# Side-chain replacements in a nanobody against a bacterial molybdopterin oxidoreductase

Target, a bacterial molybdopterin oxidoreductase (possibly a single domain of it): MSDLPALDRLTCVLCPVGCELEVRRDATGELEIHGNQCDKGVPFAIEEVLHPKRNLATSVPVRGTPAKMASVRLSGPVPREFVFPILAEIAKLRPEAPVRRGQVLIADVLGTGVDVIATRTVG

Starting nanobody, numbered sequentially along the chain: QVQLQESGGGLVQAGGSLRLSCAASGNIDGISKMGWYRQAPGKERELVASINALGYTEYADSVKGRFTISRDNAKNTVYLQMNSLKPEDTAVYYCAATQRRIAIGPGEPGGVTNYWGQGTQVTVSS

All structures here were modeled, and the effects on binding are estimates that no experiment has tested.

## 1. A103W

The A103W variant was predicted to bind much more tightly than the starting design. In the binder's CDR3, Ala103 had touched only target Leu105, with which it shared a backbone hydrogen bond. Trp103 kept both interactions and also reached target Pro95, Val99 and Gln103, so the large ring probably covered a mostly nonpolar patch that a methyl group could not.

Binder Pro106 moved from target Glu96 to Pro98, and binder Gly107 and Glu108 lost their hydrogen bonds to the target, apparently an affordable cost. This variant became the reference, the design to build on and compare against.

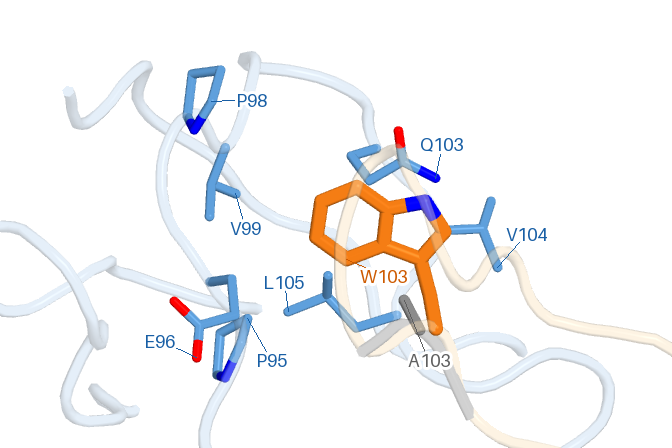
A103W, with the old side chain in gray, the new one in orange and target residues including Pro95, Val99, Gln103 and Leu105 in blue. Only one of the repeated predictions is pictured each time, with dashes for its possible hydrogen bonds; some don't hold up in repeat predictions, and the text doesn't count them.

## 2. Y56T and G105A

With Y56T and G105A, predicted association with the target deteriorated sharply. Tyr56 in CDR2 had hydrogen-bonded to target Glu81 and rested against helix neighbor Phe82, whereas the short threonine only grazed Phe82. Ala105 in CDR3 made fuller contact with target Glu96 than glycine had, but binder Ala53 lost its backbone hydrogen bond to target Leu110. Either replacement could have been responsible, and neither was kept.

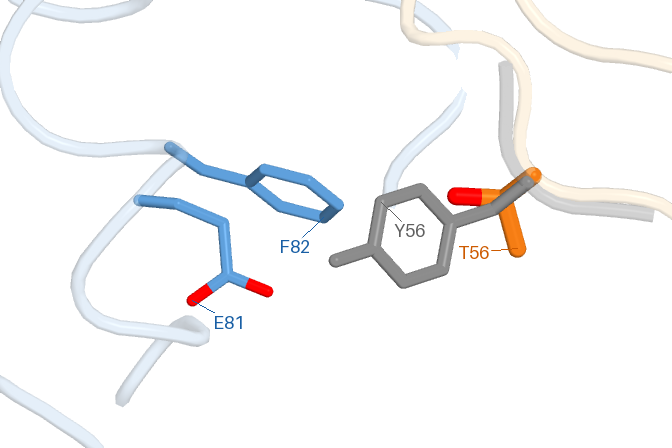
Y56T beside target Glu81 and Phe82.

## 3. L54H

L54H likely made a far poorer binder than the reference, according to the prediction. Leu54 in CDR2 had nestled among target Phe82, Pro85 and Leu110, and histidine could not be placed reliably. A polar ring presumably suited this greasy spot badly, so leucine stayed.

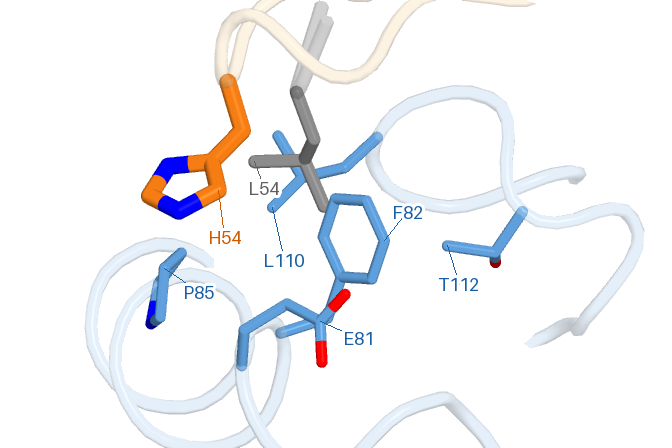
L54H among target Phe82, Pro85 and Leu110.

## 4. I102E and G105S

It seemed that I102E with G105S left predicted affinity much lower. Ile102 in CDR3 had lain against target Leu93 and Ile106, while glutamate found no stable partner. Ser105 only brushed target Gln103. The binder shifted, and its Trp103 lost target Pro95, Val99 and Gln103. A charge facing nonpolar residues is a plausible cause, though the serine may have contributed. Both were dropped.

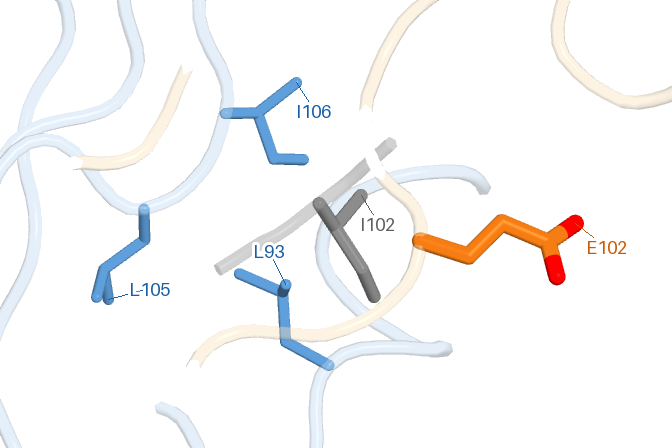
I102E near target Leu93, Leu105 and Ile106.

## 5. Y56W and R100F

Against the reference, the Y56W/R100F variant was predicted to bind more weakly. Trp56 touched target Pro79 and Phe82 but lacked tyrosine's hydrogen bond to Glu81. In CDR3, Phe100 traded arginine's salt bridge with target Asp108 for contact with Ile106. The backbone bond from binder Ala53 to target Leu110 also disappeared. The new nonpolar contacts apparently did not repay the lost polar ones, and the reference stood.

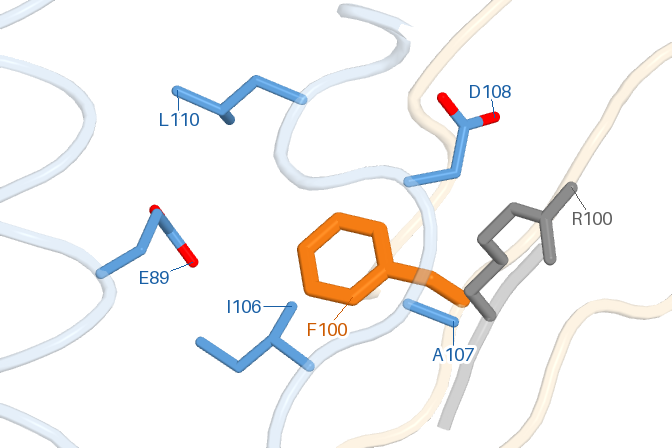
R100F near target Ile106, Ala107 and Asp108.

## 6. Y56L

With Y56L, modeled association seemed to hold. Leucine kept the contact with target Phe82 and gave up the hydrogen bond to Glu81. That suggests the bond was dispensable and that covering Phe82 was the more useful job here. With no gain, Tyr56 was retained.

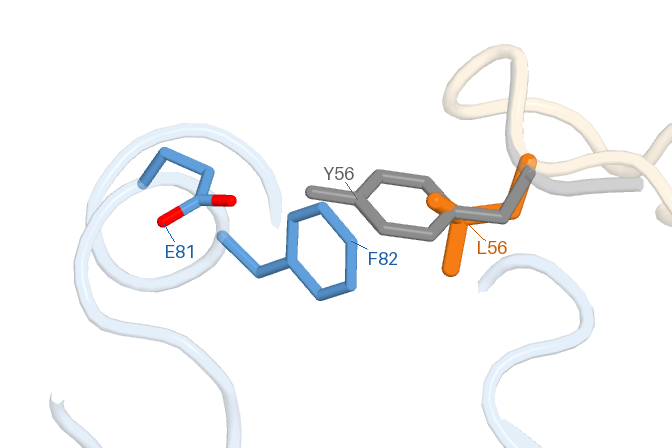
Y56L beside target Glu81 and Phe82.

## 7. W103Y

W103Y gave what was expected to be a much poorer binder. Tyrosine still met target Pro95 and Leu105, and even hydrogen-bonded to target Gln103, but no longer reached Val99. Binder Pro106 also lost target Pro98, and binder Ala53 its backbone bond to Leu110. The hydroxyl may have been awkward in this mostly nonpolar patch despite finding a partner. Tryptophan stayed.

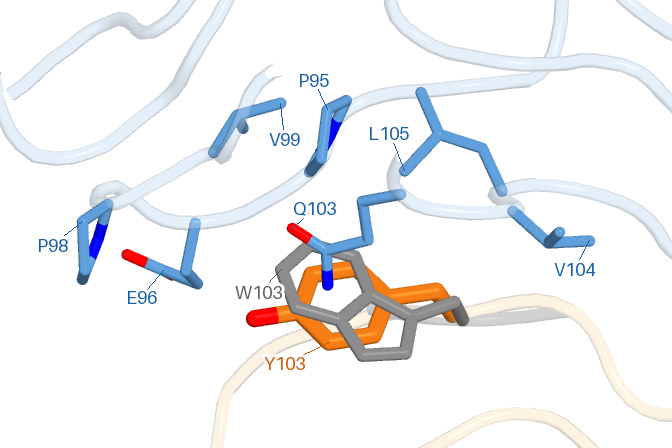
W103Y with target Pro95, Val99, Gln103 and Leu105.

## 8. R100P and G105L

R100P with G105L appeared to leave computed affinity lower. Pro100 lost the salt bridge and merely skimmed target Ile106, Ala107 and Asp108. Leu105 leaned on target Gln103, while binder Trp103 lost that residue and Val99, and binder Ile102 lost Leu93. The leucine may have crowded the tryptophan, or proline may have distorted the loop. Neither was carried forward.

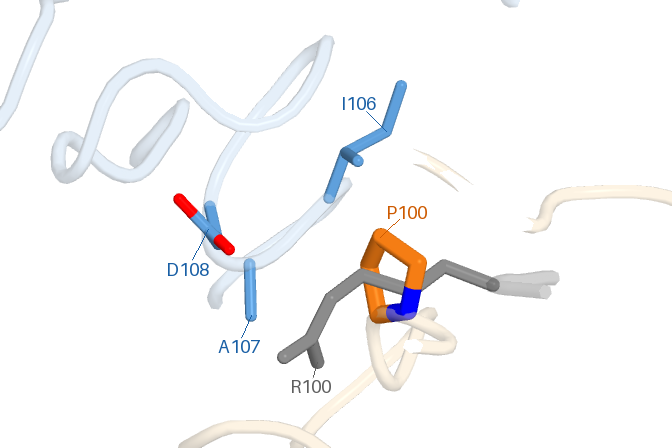
R100P near target Ile106, Ala107 and Asp108.

## 9. S32I and I104K

The S32I/I104K variant was predicted to bind more tightly than the reference. Ser32 in CDR1 had touched only target Leu110, and the larger isoleucine extended to Asp108 and Gly111. Lys104 in CDR3 kept the backbone hydrogen bond to target Glu96 without forming a salt bridge. Binder Ile102 loosened from target Leu93 and Ile106.

The added surface at position 32 is the visible gain, but lysine's charge may also have suited the acidic neighbor, so credit cannot be divided. This became the reference.

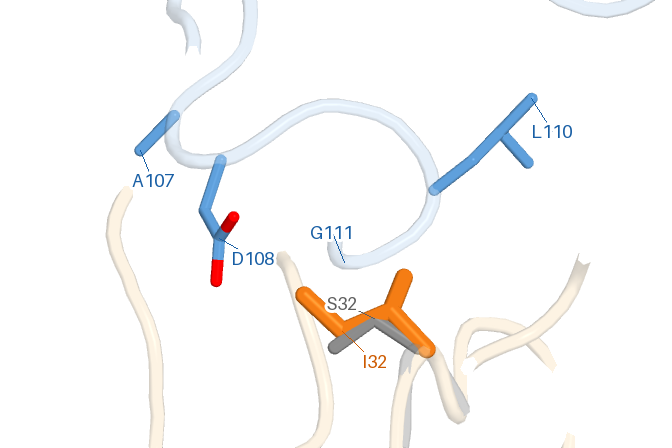
S32I against target Asp108, Leu110 and Gly111.

## 10. A53F and P106L

With A53F and P106L, predicted association fell steeply. Ala53 in CDR2 had sat against target Leu110, backbone bonded to backbone, and Pro106 in CDR3 had rested on target Pro98. The variant gave no trustworthy binding geometry. Phenylalanine may have been too bulky for so close an approach, or the loop may have needed proline's rigidity. Both were discarded.

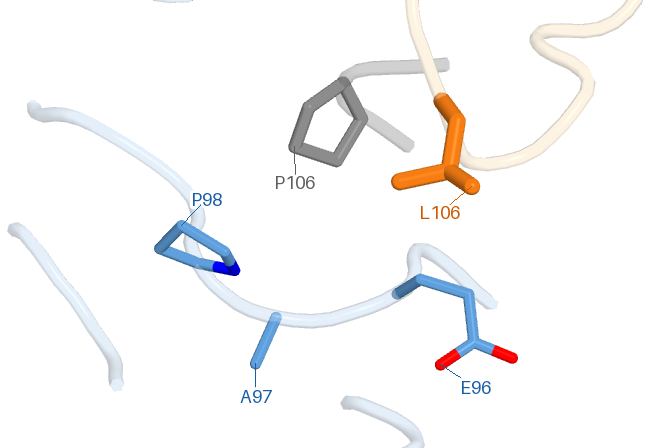
P106L laid onto the reference's pose, near target Glu96, Ala97 and Pro98.

## 11. W103H

W103H was judged likely to make a far poorer binder in the model. Tryptophan had spanned target Pro95, Val99, Gln103 and Leu105, whereas histidine's placement was uncertain. As with tyrosine, a more polar ring seemed ill suited to the patch, and the reference was unchanged.

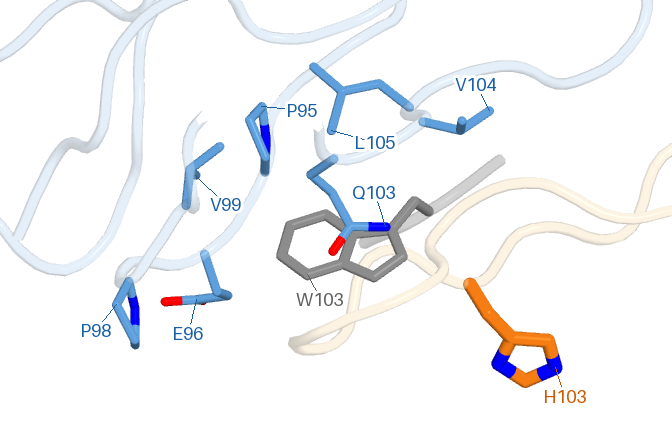
W103H laid onto the reference's pose, with target Pro95, Val99, Gln103 and Leu105.

## 12. R100V

R100V seemed to leave predicted affinity far lower. In this reference, Arg100 formed a salt bridge with target Glu89 and touched Ile106. Valine yielded no dependable model, so there were no new contacts to explain the result. It can neither pair with a charge nor hydrogen-bond through its side chain, which may have mattered. Arginine stayed.

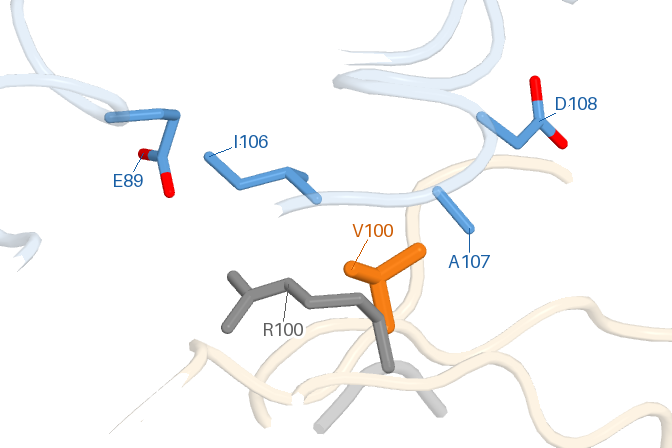
R100V near target Glu89, Ile106 and Asp108.

## 13. I32V

The I32V variant and the reference were predicted to bind about equally. Valine, one carbon shorter, kept target Leu110 and Gly111 and lost Asp108, suggesting that the reach to Asp108 added little. Ile32 was kept.

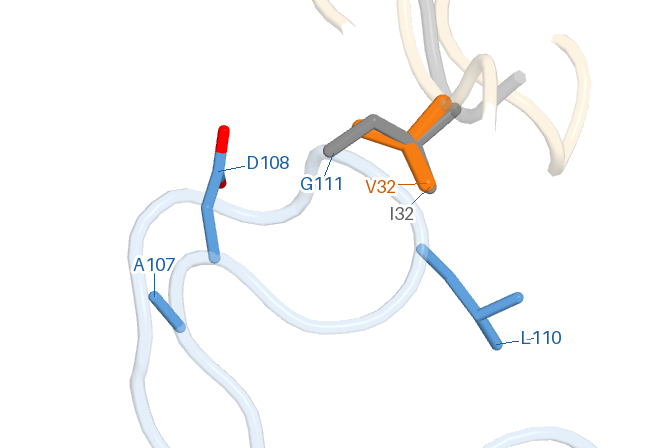
I32V beside target Asp108, Leu110 and Gly111.

## 14. I102V and P106D

With I102V and P106D, computed association worsened greatly, and the complex could not be modeled with confidence. Ile102 had only lightly touched target Leu93, Leu105 and Ile106, so shortening it looks like the milder change. Aspartate removed the proline that met target Pro98 and put a negative charge near Glu96. That makes it the likelier culprit, though it was not tried alone. Neither was adopted.

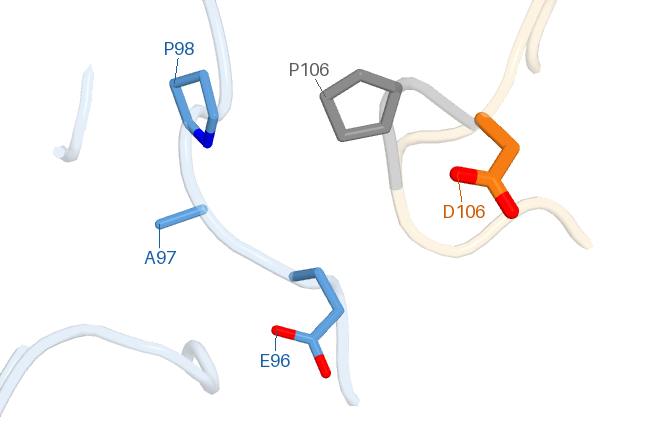
P106D laid onto the reference's pose, near target Glu96, Ala97 and Pro98.

## 15. G105L and P106F

G105L with P106F was expected to give a much poorer binder. Gly105 had just grazed target Glu96, next to the contact between binder Pro106 and target Pro98, and neither new residue could be positioned reliably. Glycine and proline have unusual backbone preferences, so replacing both may have undone a turn in CDR3. The reference stood.

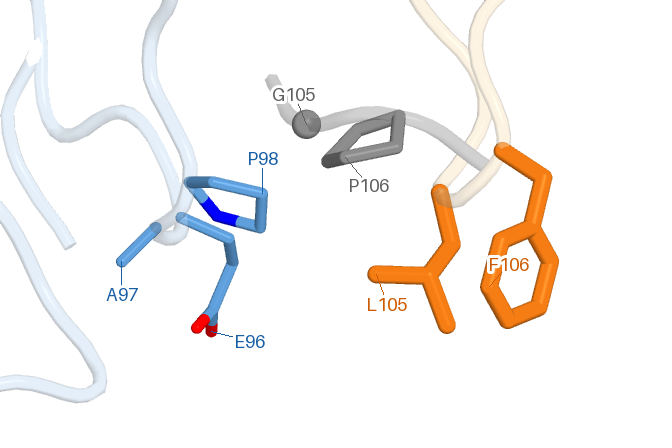
G105L and P106F laid onto the reference's pose, near target Glu96, Ala97 and Pro98.

## 16. L54I

L54I appeared to leave predicted affinity about where it was. Isoleucine met the same target Phe82, Pro85 and Leu110, and binder Ile102 regained contact with target Ile106. Taken with the histidine result, this suggests that nonpolar character mattered more than exact branching. Leu54 remained.

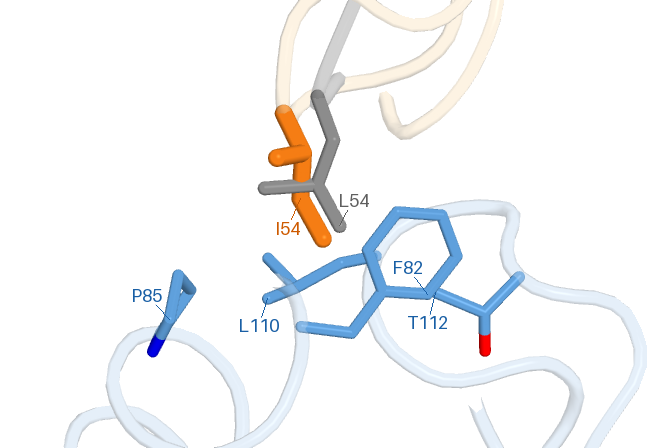
L54I among target Phe82, Pro85 and Leu110.

## 17. R100S and W103F

The R100S/W103F variant was predicted to bind more tightly than the reference. Ser100 gave up the salt bridge to target Glu89 and hydrogen-bonded to the backbone of Ala107. Phe103 lost target Val99 but kept Pro95, Gln103 and Leu105, including the backbone bond. Binder Ile102 settled against target Leu93 and Ile106, and binder Tyr56 regained its hydrogen bond to Glu81.

Evidently neither the salt bridge nor the Val99 contact was essential. Serine offered a polar group that valine lacked, and phenylalanine a ring without tyrosine's hydroxyl, but their contributions were not separated. This became the reference.

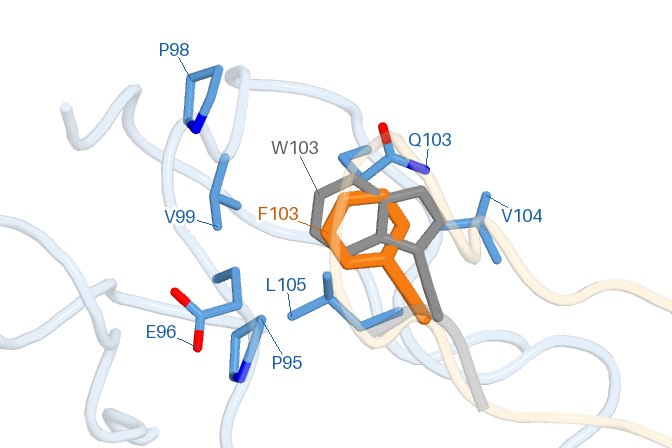
W103F with target Pro95, Val99, Gln103 and Leu105.

## 18. F103W and P106Y

With F103W and P106Y, predicted association deteriorated badly. Trp103 regained target Val99 but lost Pro95, and Tyr106 lay against Glu96 instead of Pro98. Binder Ile102 lost target Leu93 and Ile106, and binder Ala53 its backbone bond to Leu110. Tryptophan had worked earlier, albeit alongside Arg100, so suspicion falls mainly on removing the proline. Both were rejected.

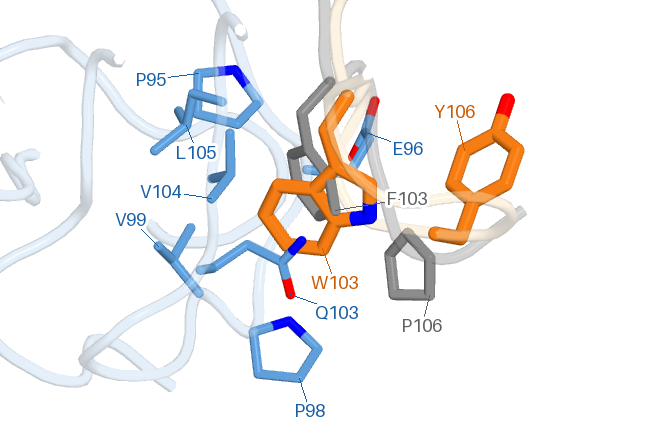
F103W and P106Y with target Pro95, Glu96, Pro98 and Val99.

## The final design and what the target wants

The best design was variant 17, carrying S32I, R100S, A103F and I104K. It had a confidently modeled interface and was predicted to bind far better than the starting nanobody.

Final sequence: QVQLQESGGGLVQAGGSLRLSCAASGNIDGIIKMGWYRQAPGKERELVASINALGYTEYADSVKGRFTISRDNAKNTVYLQMNSLKPEDTAVYYCAATQSRIFKGPGEPGGVTNYWGQGTQVTVSS

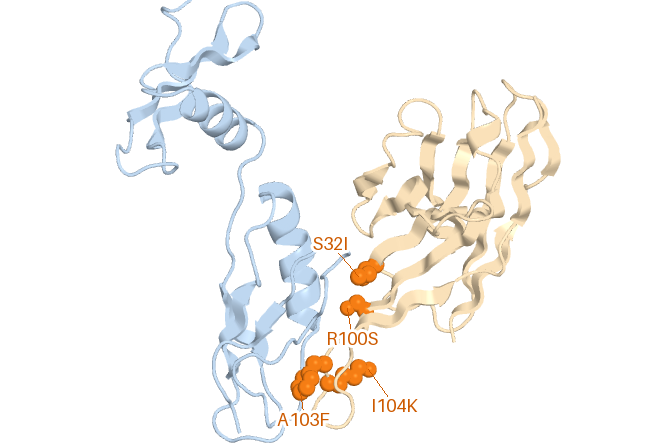
The final complex, with the target in pale blue, the binder in pale orange and side chains that differ from the start as orange spheres.

The predictions favored a large hydrophobic ring, tryptophan or phenylalanine, at binder position 103, over target Pro95 and Leu105. They also favored leucine or isoleucine at 54 against target Phe82, Pro85 and Leu110. Isoleucine or valine served at 32 near target Leu110 and Gly111, and tyrosine or leucine at 56 on Phe82. At 100, the favored designs had a hydrogen-bonding side chain, arginine or serine.

Those designs also kept backbone hydrogen bonds from binder 53, 103 and 104 to target Leu110, Leu105 and Glu96, respectively. The predictions argued against histidine at 54 or 103, tyrosine at 103 and valine at 100. Every variant that replaced binder Ala53, Ile102, Gly105 or Pro106 also fared worse, so they are best left in place, although each was only changed alongside another residue.